# Substitutions in a minibinder against a Gemmatimonadaceae toxin

The surface that this 84-residue minibinder covered on its target, a toxin from a Gemmatimonadaceae bacterium, was mostly helical, with a short strand along one side. It combined nonpolar side chains, including leucines, isoleucines and a tryptophan, with acidic and basic ones.

Target sequence: MLLTYVLSSVARDDLLSIWAFTADRWDEDQADVYIDAIIVRFAWLTRNAGLWHERSELGDGIHSYPEESHVIIFRAVDAKLQIIRVPHASMDLDQHVP

Starting binder sequence: QRKLEEAYEEMMDILGRLSRLINNSSFTSPETKDAFFAYFARAYQIFDKNKDLFPDHKSLRRRFISQAREVFRRYARARKRARQ

Predicted complex (target, then binder):
């Protein structure tokens, strides 16, 4: 059993932007479904550390996990899962991870 | 140890605080947005840790989705108005 997750300020803005884009492009029901899937994945990641994808090239302890068209970028800090960003899968992560 | 009932009560208290925050806020301030995400994450973790043990877990999940939708909808409307 792993601990909690916390969202960085940038990750919170990423979620808001994903919802808004999805709602505008399709509809609010689909935006709800997509955001729910991402939030479920955050909780799932706290329970499945063996399945994390190491991304050392982005920084010490950085990991990723895909969710649909996005990628969750995160690390474990002080027994918490810190969600750093949730960028679109087409982004150059070396240029966009803080 | 009587932990499940205490966890449920804490989660329901936080969900009540979220409902009041949503009903009483414009979500234009960073502080309100930060409070929402912190309370939501905490309540959701209690739910997720115990979901198979709560008899109302399906309705609780729908409540989490509904609360998030309302906040995100307000944020999206505010962003659209700022752009014209």
């Amino acid at each position: 059993m792993l601990l909690t997750y916390v969202l960085s300020s940038v990750a919170r803005d990423d979620l808001l932007s994903i919802w808004a884009f999805t709602a505008d492009r399709w509809d609010e029901d689909q935006a709800d479904v997509y955001i729910d899937a991402i939030i479920v994945r955050f909780a799932w990641l706290t329970r499945n550390a063996g399945l994390w994808h190491e991304r050392s090239e982005l920084g010490d302890g950085i990991h990723s996990y895909p969710e649909e068209s996005h990628v969750i970028i995160f690390r474990a800090v002080d027994a918490k899962l810190q969600i750093i960003r949730v960028p679109h899968a087409s982004m150059d992560l070396d240029q966009h991870v803080p | 140890q009587r932990k499940l009932e205490e966890a449920y009560e804490e989660m329901m208290d936080i969900l009540g605080r979220l409902s009041r925050l949503i009903n009483n806020s414009s979500f234009t301030s960073p502080e309100t947005k930060d409070a929402f995400f912190a309370y939501f994450a905490r309540a959701y973790q209690i739910f997720d840790k115990n979901k198979d043990l709560f008899p109302d877990h399906k309705s609780l999940r729908r409540r989490f989705i509904s609360q998030a939708r309302e906040v995100f909808r307000r944020y999206a409307r505010a962003r659209k108005r700022a752009r014209q």

Every structure and binding outcome here was computed, and none was measured.

The starting binder met the target with its second and third helices. Binder F37 and F72 lay against the nonpolar surface around target L16, while binder R69 and R73 faced an acidic patch made of target E28, D29 and D32. Each trial was made on the running best, initially the starting design, and compared with it.

1. A76I was predicted to weaken binding greatly. Binder A76, in the third helix, had rested against target W19 and A20, and the isoleucine variant could not be placed reliably on the target. A larger, branched side chain probably did not fit where a methyl group had sufficed. The starting design remained the running best.

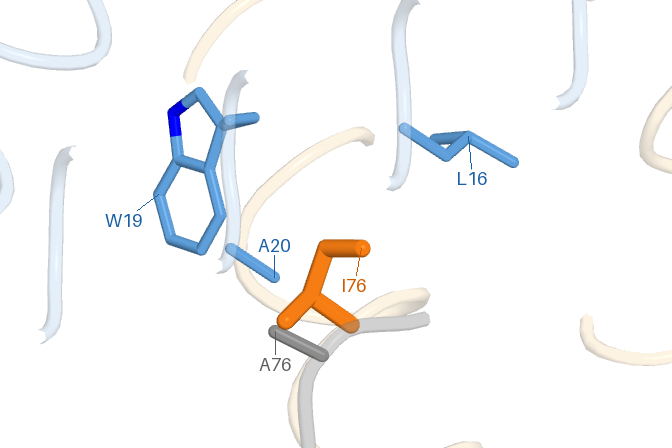
Binder A76I beside target L16, W19 and A20, with the old side chain in gray, the new one in orange and target residues in blue. Dashes in these pictures mark polar contacts in a single prediction; the description keeps to bonds found in a majority of the models.

2. With F72R, computed binding went down sharply. Binder F72, also in the third helix, had nestled among target L15, L16, W19 and I35. No dependable complex emerged with arginine, likely because these nonpolar neighbors could not compensate a charge for the loss of surrounding water. The substitution was dropped.

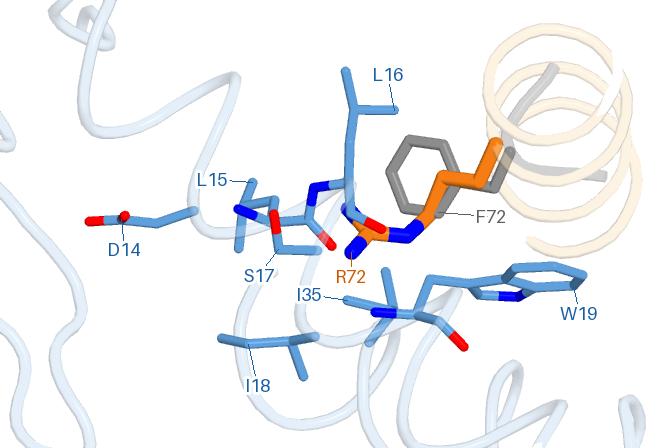
Binder F72R, overlaid on the earlier design's pose, near target L15, L16, W19 and I35.

3. F37Q was computed to be strongly unfavorable and was not kept. From the second helix, binder F37 had touched target L7, R12 and L16, whereas the glutamine variant had no well-defined position on the target. A polar amide was presumably a poor substitute for a ring lying against two leucines and the hydrocarbon stem of an arginine.

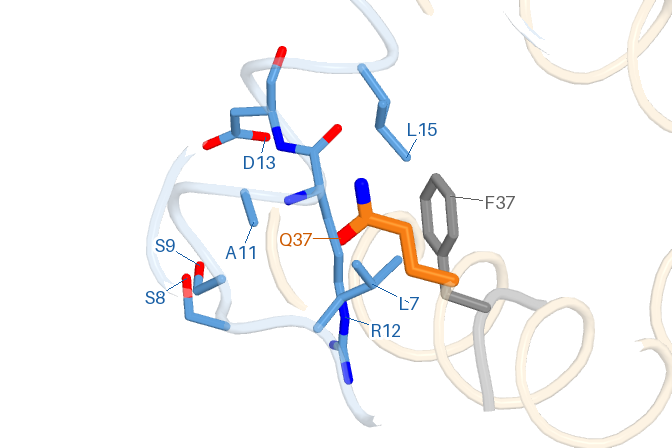
Binder F37Q, overlaid on the earlier design's pose, near target L7, R12 and L15.

4. F72M was expected to reduce affinity substantially. Methionine preserved the nonpolar character of the binder residue facing target L15, L16, W19 and I35, yet the binding mode became uncertain. This suggested that the site needed the breadth and rigidity of a ring as well as hydrophobicity. Phenylalanine stayed.

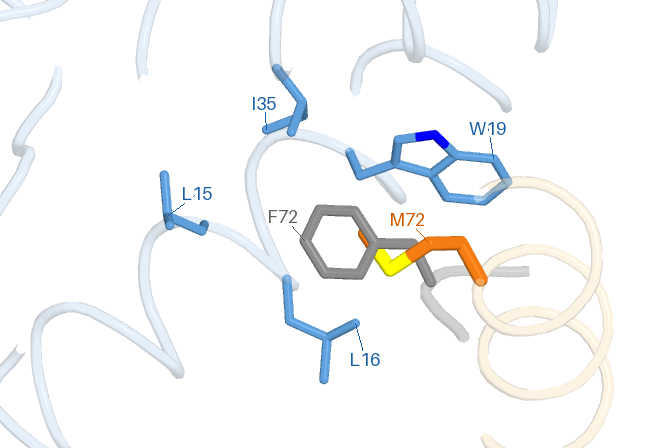
Binder F72M among target L15, L16, W19 and I35.

5. A38D/V71I was predicted to strengthen binding greatly. Binder A38, in the second helix, had made no lasting contact, while the new aspartate formed a salt bridge with target R12. Binder position 71, in the third helix, had no steady partner on the target as either valine or isoleucine. Elsewhere, binder Y44 gained a hydrogen bond to target D36, binder F40 reached target I35, and binder F37 exchanged target L7 for L15. The new charge pair may have helped, as may a resettling of the helices around isoleucine, but neither substitution was tested alone. Both were carried forward in the new running best.

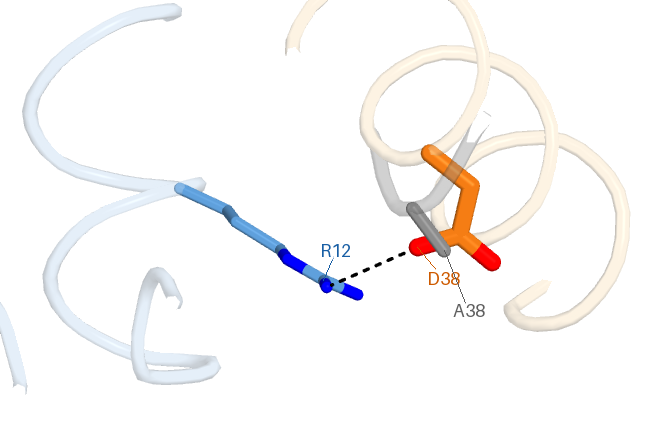
Binder A38D beside target R12.

6. After Y44F, computed binding went down steeply. Binder Y44, in the second helix, had lain against target D36, I39 and V40 and formed a hydrogen bond with the aspartate. Phenylalanine lacks only the hydroxyl, yet the variant could not be positioned with confidence, which pointed to a need for a polar partner opposite target D36. The running best was unchanged.

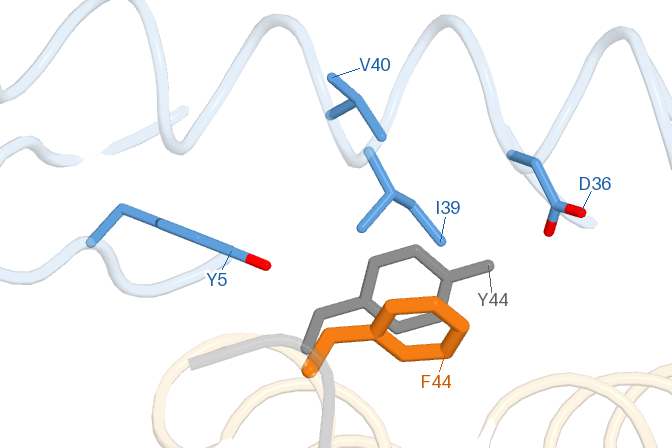
Binder Y44F near target Y5, D36, I39 and V40.

7. Y44K was expected to enhance affinity substantially. Binder K44 formed a salt bridge with target D36 in place of the tyrosine's hydrogen bond, and gave up the ring's contacts with target I39 and V40. Binder K49 also gained a hydrogen bond to the backbone of target L3. Meanwhile, the salt bridge from binder D38 to target R12 disappeared, as did the contacts of binder F37 with target L15 and binder F40 with target I35. Read alongside Y44F, the result suggested that pairing with the target's carboxylate mattered more here than aromatic bulk. Y44K joined A38D/V71I in the running best.

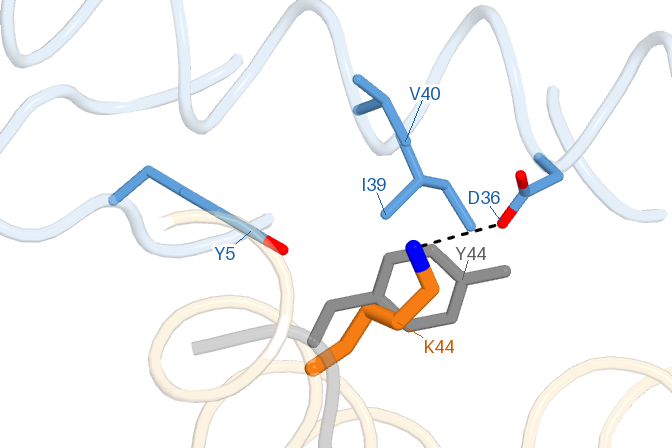
Binder Y44K near target Y5, D36, I39 and V40.

8. D52G was computed to be highly unfavorable and was discarded. Neither side chain at binder position 52, in the second helix, consistently touched the target. However, binder Q45 lost its hold on target T4 and Y5, even as binder F37, D38 and F40 recovered the contacts lost in trial 7. Glycine tends to destabilize helices, so it may have acted indirectly, by loosening the segment that faced the target's strand.

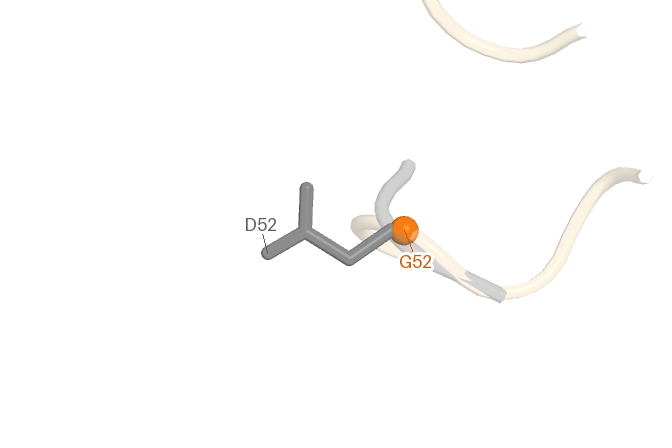
Binder D52G, with the old binder overlaid on the new pose and no target residue near enough to be drawn.

9. F37Q, now made on the A38D/Y44K/V71I design, was predicted to weaken binding severely. The binder's ring had been touching target R12 and L16, and without it no reliable arrangement of the two proteins was found. The substitutions gained since trial 3 had apparently not made this nonpolar contact dispensable, and F37 was retained.

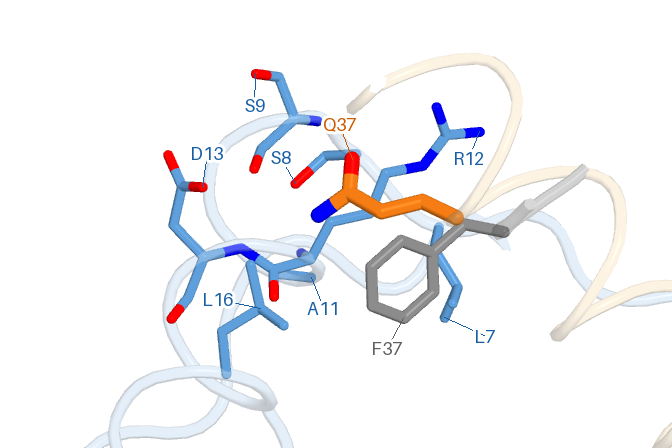
Binder F37Q, overlaid on the earlier design's pose, near target L7, R12 and L16.

10. D48E left computed binding essentially unchanged. Binder D48, in the second helix, had touched target V40, and the longer glutamate reached target A43 as well. Binder F40 and K44 gained contact with target I39, and binder I65 with target D36. In exchange, binder K49 lost its hydrogen bond to target L3, and binder R73 its close packing with target E28. These gains and losses may have cancelled, and the running best kept its aspartate.

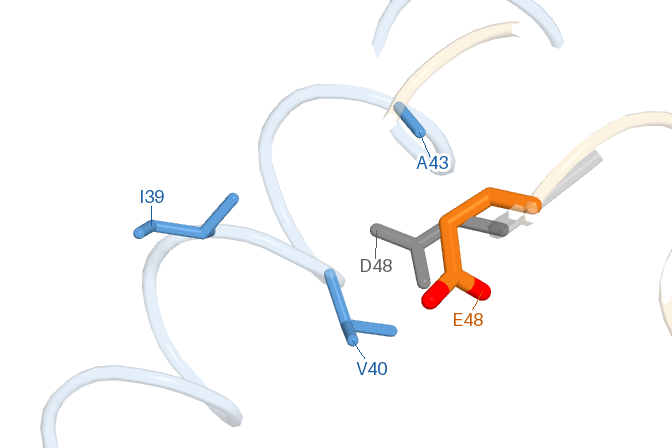
Binder D48E near target I39, V40 and A43.

11. F37Q/K51R was expected to reduce affinity by a wide margin and was set aside. Binder F37 had covered target R12 and L16, while binder K51, farther along the second helix, had no regular partner on the target. The variant's placement was too uncertain to describe new contacts. Since F37Q alone had caused a large loss, it could account for this one, leaving the effect of K51R unknown.

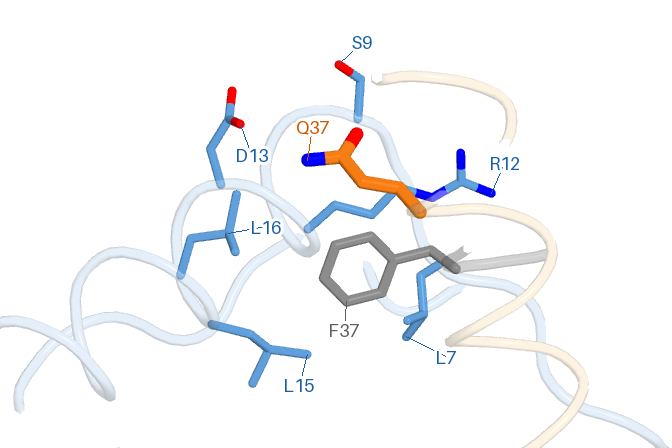
Binder F37Q, overlaid on the earlier design's pose, near target L7, R12, L15 and L16.

12. With K44F/R69A, computed binding went down markedly. Binder K44 had paired with target D36, and binder R69, in the third helix, had formed salt bridges with target E28, D29 and D32. Neither new side chain could complement an acid, and no trustworthy complex was obtained. The loss of positive charge was a plausible cause, although the share of each substitution could not be separated. Neither was kept.

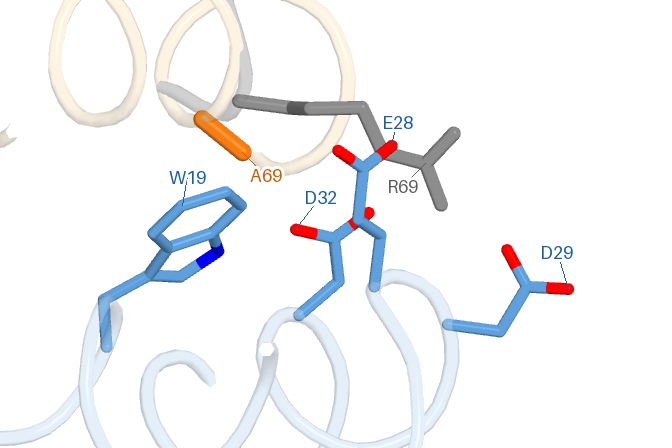
Binder R69A near target W19, E28, D29 and D32.

13. K51R/F72R was computed to be very unfavorable, so the running best stood. K51R conserved the charge of a binder residue that had no steady target contact, whereas F72R removed the ring lying against target L16, W19 and I35. The binding mode was left unresolved. Given trial 2, arginine at that nonpolar site was the likelier cause.

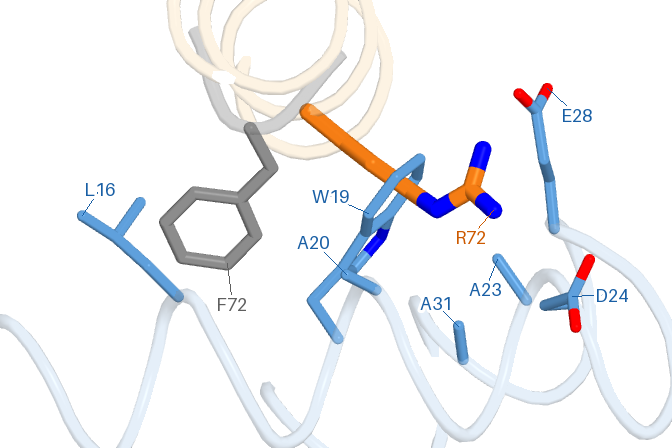
Binder F72R, overlaid on the earlier design's pose, near target L16, W19, A20 and E28.

14. Q45E was predicted to weaken binding considerably. Binder Q45, in the second helix, had lain along target T4 and Y5 and formed a hydrogen bond with the backbone of the latter. Glutamate made no lasting contact, and binder K49 also lost its bond to target L3, although binder F37 regained target L15. Glutamine's amide can donate a hydrogen bond, which the similarly shaped carboxylate cannot, and this difference or the added charge may have released the target's strand. Glutamine was retained.

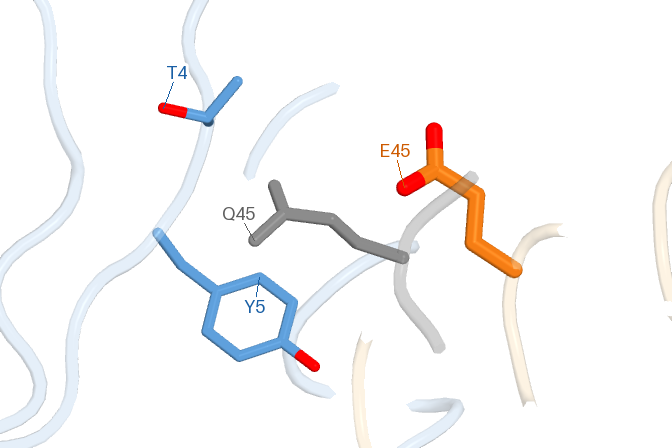
Binder Q45E beside target T4 and Y5.

15. For F37Q/F72R, computed binding went far down. The two binder rings had shared target L16, with the first also touching target R12 and the second target W19 and I35. With polar side chains at both positions, the variant had no convincing placement, in keeping with the results for each substitution alone. It was not carried forward.

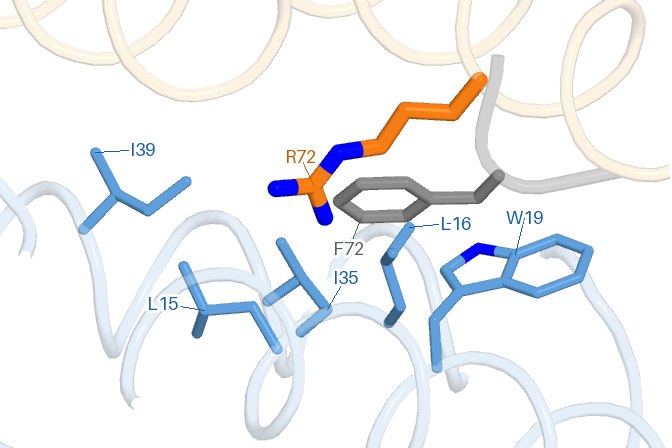
Binder F72R, overlaid on the earlier design's pose, near target L15, L16, W19, I35 and I39.

16. F37W was expected to reduce affinity greatly. Tryptophan kept the phenylalanine's contacts with target R12 and L16 and added target L7 and L15. Binder D38 again paired with target R12, and binder F40 and K44 reached target I39. However, binder Q45 parted from target T4, binder K49 from target L3 and binder I65 from target D32. The bulkier ring may have shifted the binder, but the contacts did not clearly explain so large a loss. The running best kept F37.

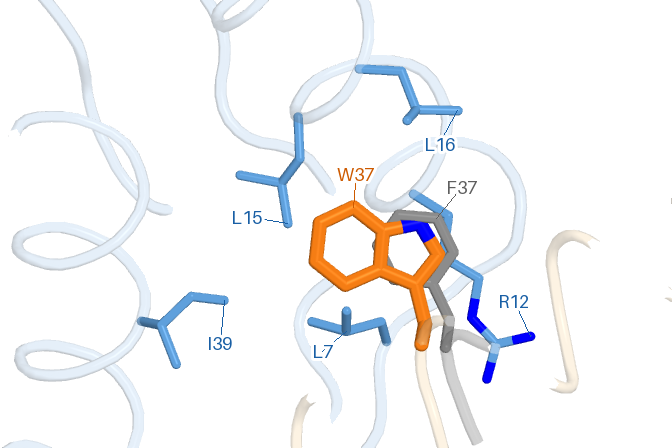
Binder F37W among target L7, R12, L15, L16 and I39.

17. F72R, made alone on the running best, was computed to be strongly unfavorable and was dropped. As in trial 2, replacing the binder ring that lay against target L16, W19 and I35 left the complex poorly defined. The apparent mismatch between a charged side chain and this nonpolar patch held in both backgrounds.

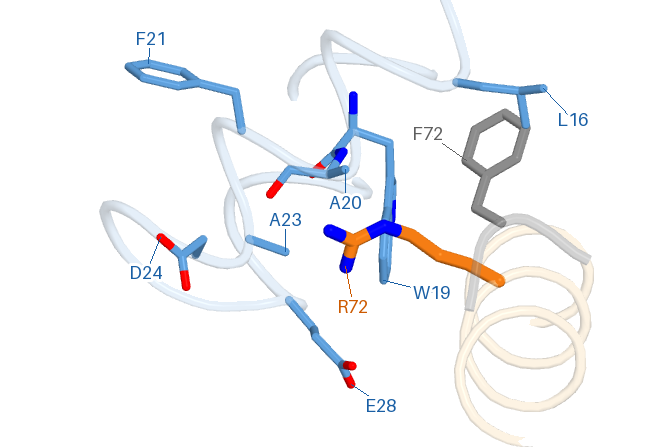
Binder F72R, overlaid on the earlier design's pose, near target L16, W19, A20 and D24.

18. R69E/R73H was predicted to weaken binding drastically. Binder R69 had formed salt bridges with target E28, D29 and D32, while binder R73, a helical turn away, had paired with target E28 and leaned on target W19. The variant could not be placed reliably. The acidic patch probably repelled glutamate, and histidine is shorter than arginine and mostly neutral, but the two effects were not separated. Both arginines stayed.

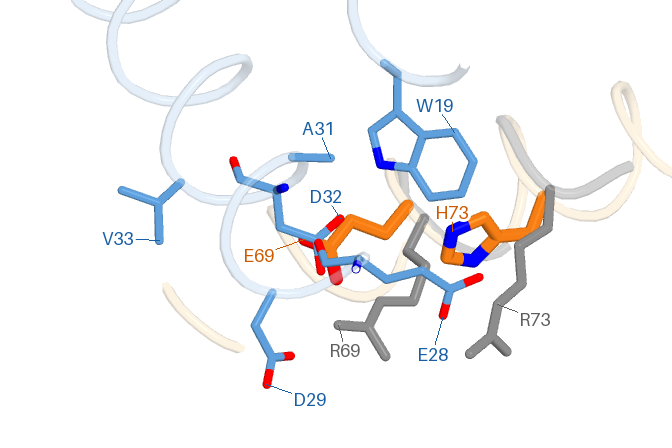
Binder R69E/R73H, overlaid on the earlier design's pose, near target W19, E28, D29 and D32.

The best design overall was A38D/Y44K/V71I, from trial 7. Its interface was modelled with confidence, and it was predicted to bind far more strongly than the starting design.

Final binder sequence: QRKLEEAYEEMMDILGRLSRLINNSSFTSPETKDAFFDYFARAKQIFDKNKDLFPDHKSLRRRFISQAREIFRRYARARKRARQ

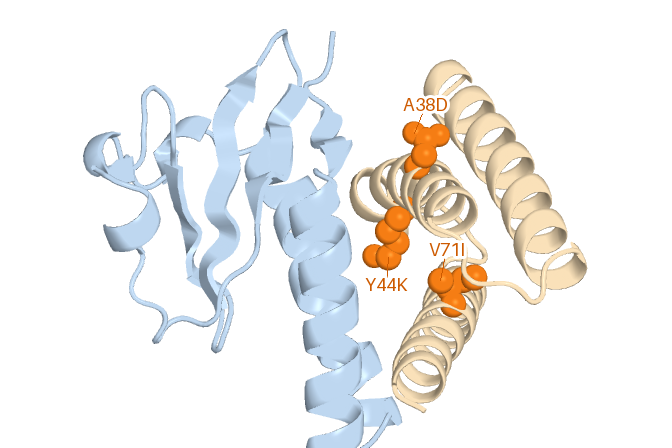
The whole final complex, with the target in pale blue, the binder in pale orange and the side chains that differ from the start as orange spheres.

Against this target, the predictions favored phenylalanine at binder positions 37 and 72, covering the nonpolar surface around target L16 and W19, and a small side chain at binder position 76. They favored positive charge opposite the target's acids, with binder K44 facing target D36, and binder R69 and R73 facing the patch of target E28, D29 and D32, although the arginines were changed only in paired substitutions. Along the target's strand they favored a neutral amide at binder position 45, accompanied in the final model by hydrogen bonds from binder K49 to target L3 and T46. A38D/V71I was favored as a pair, and binder position 48 accepted either acid.

On the binder, the predictions argued against glutamine or tryptophan at 37, arginine or methionine at 72, isoleucine at 76, phenylalanine at 44, glutamate at 45 and glycine at 52. Overall, they favored side chains matched in shape and charge to their part of the target over those that simply touched more of it.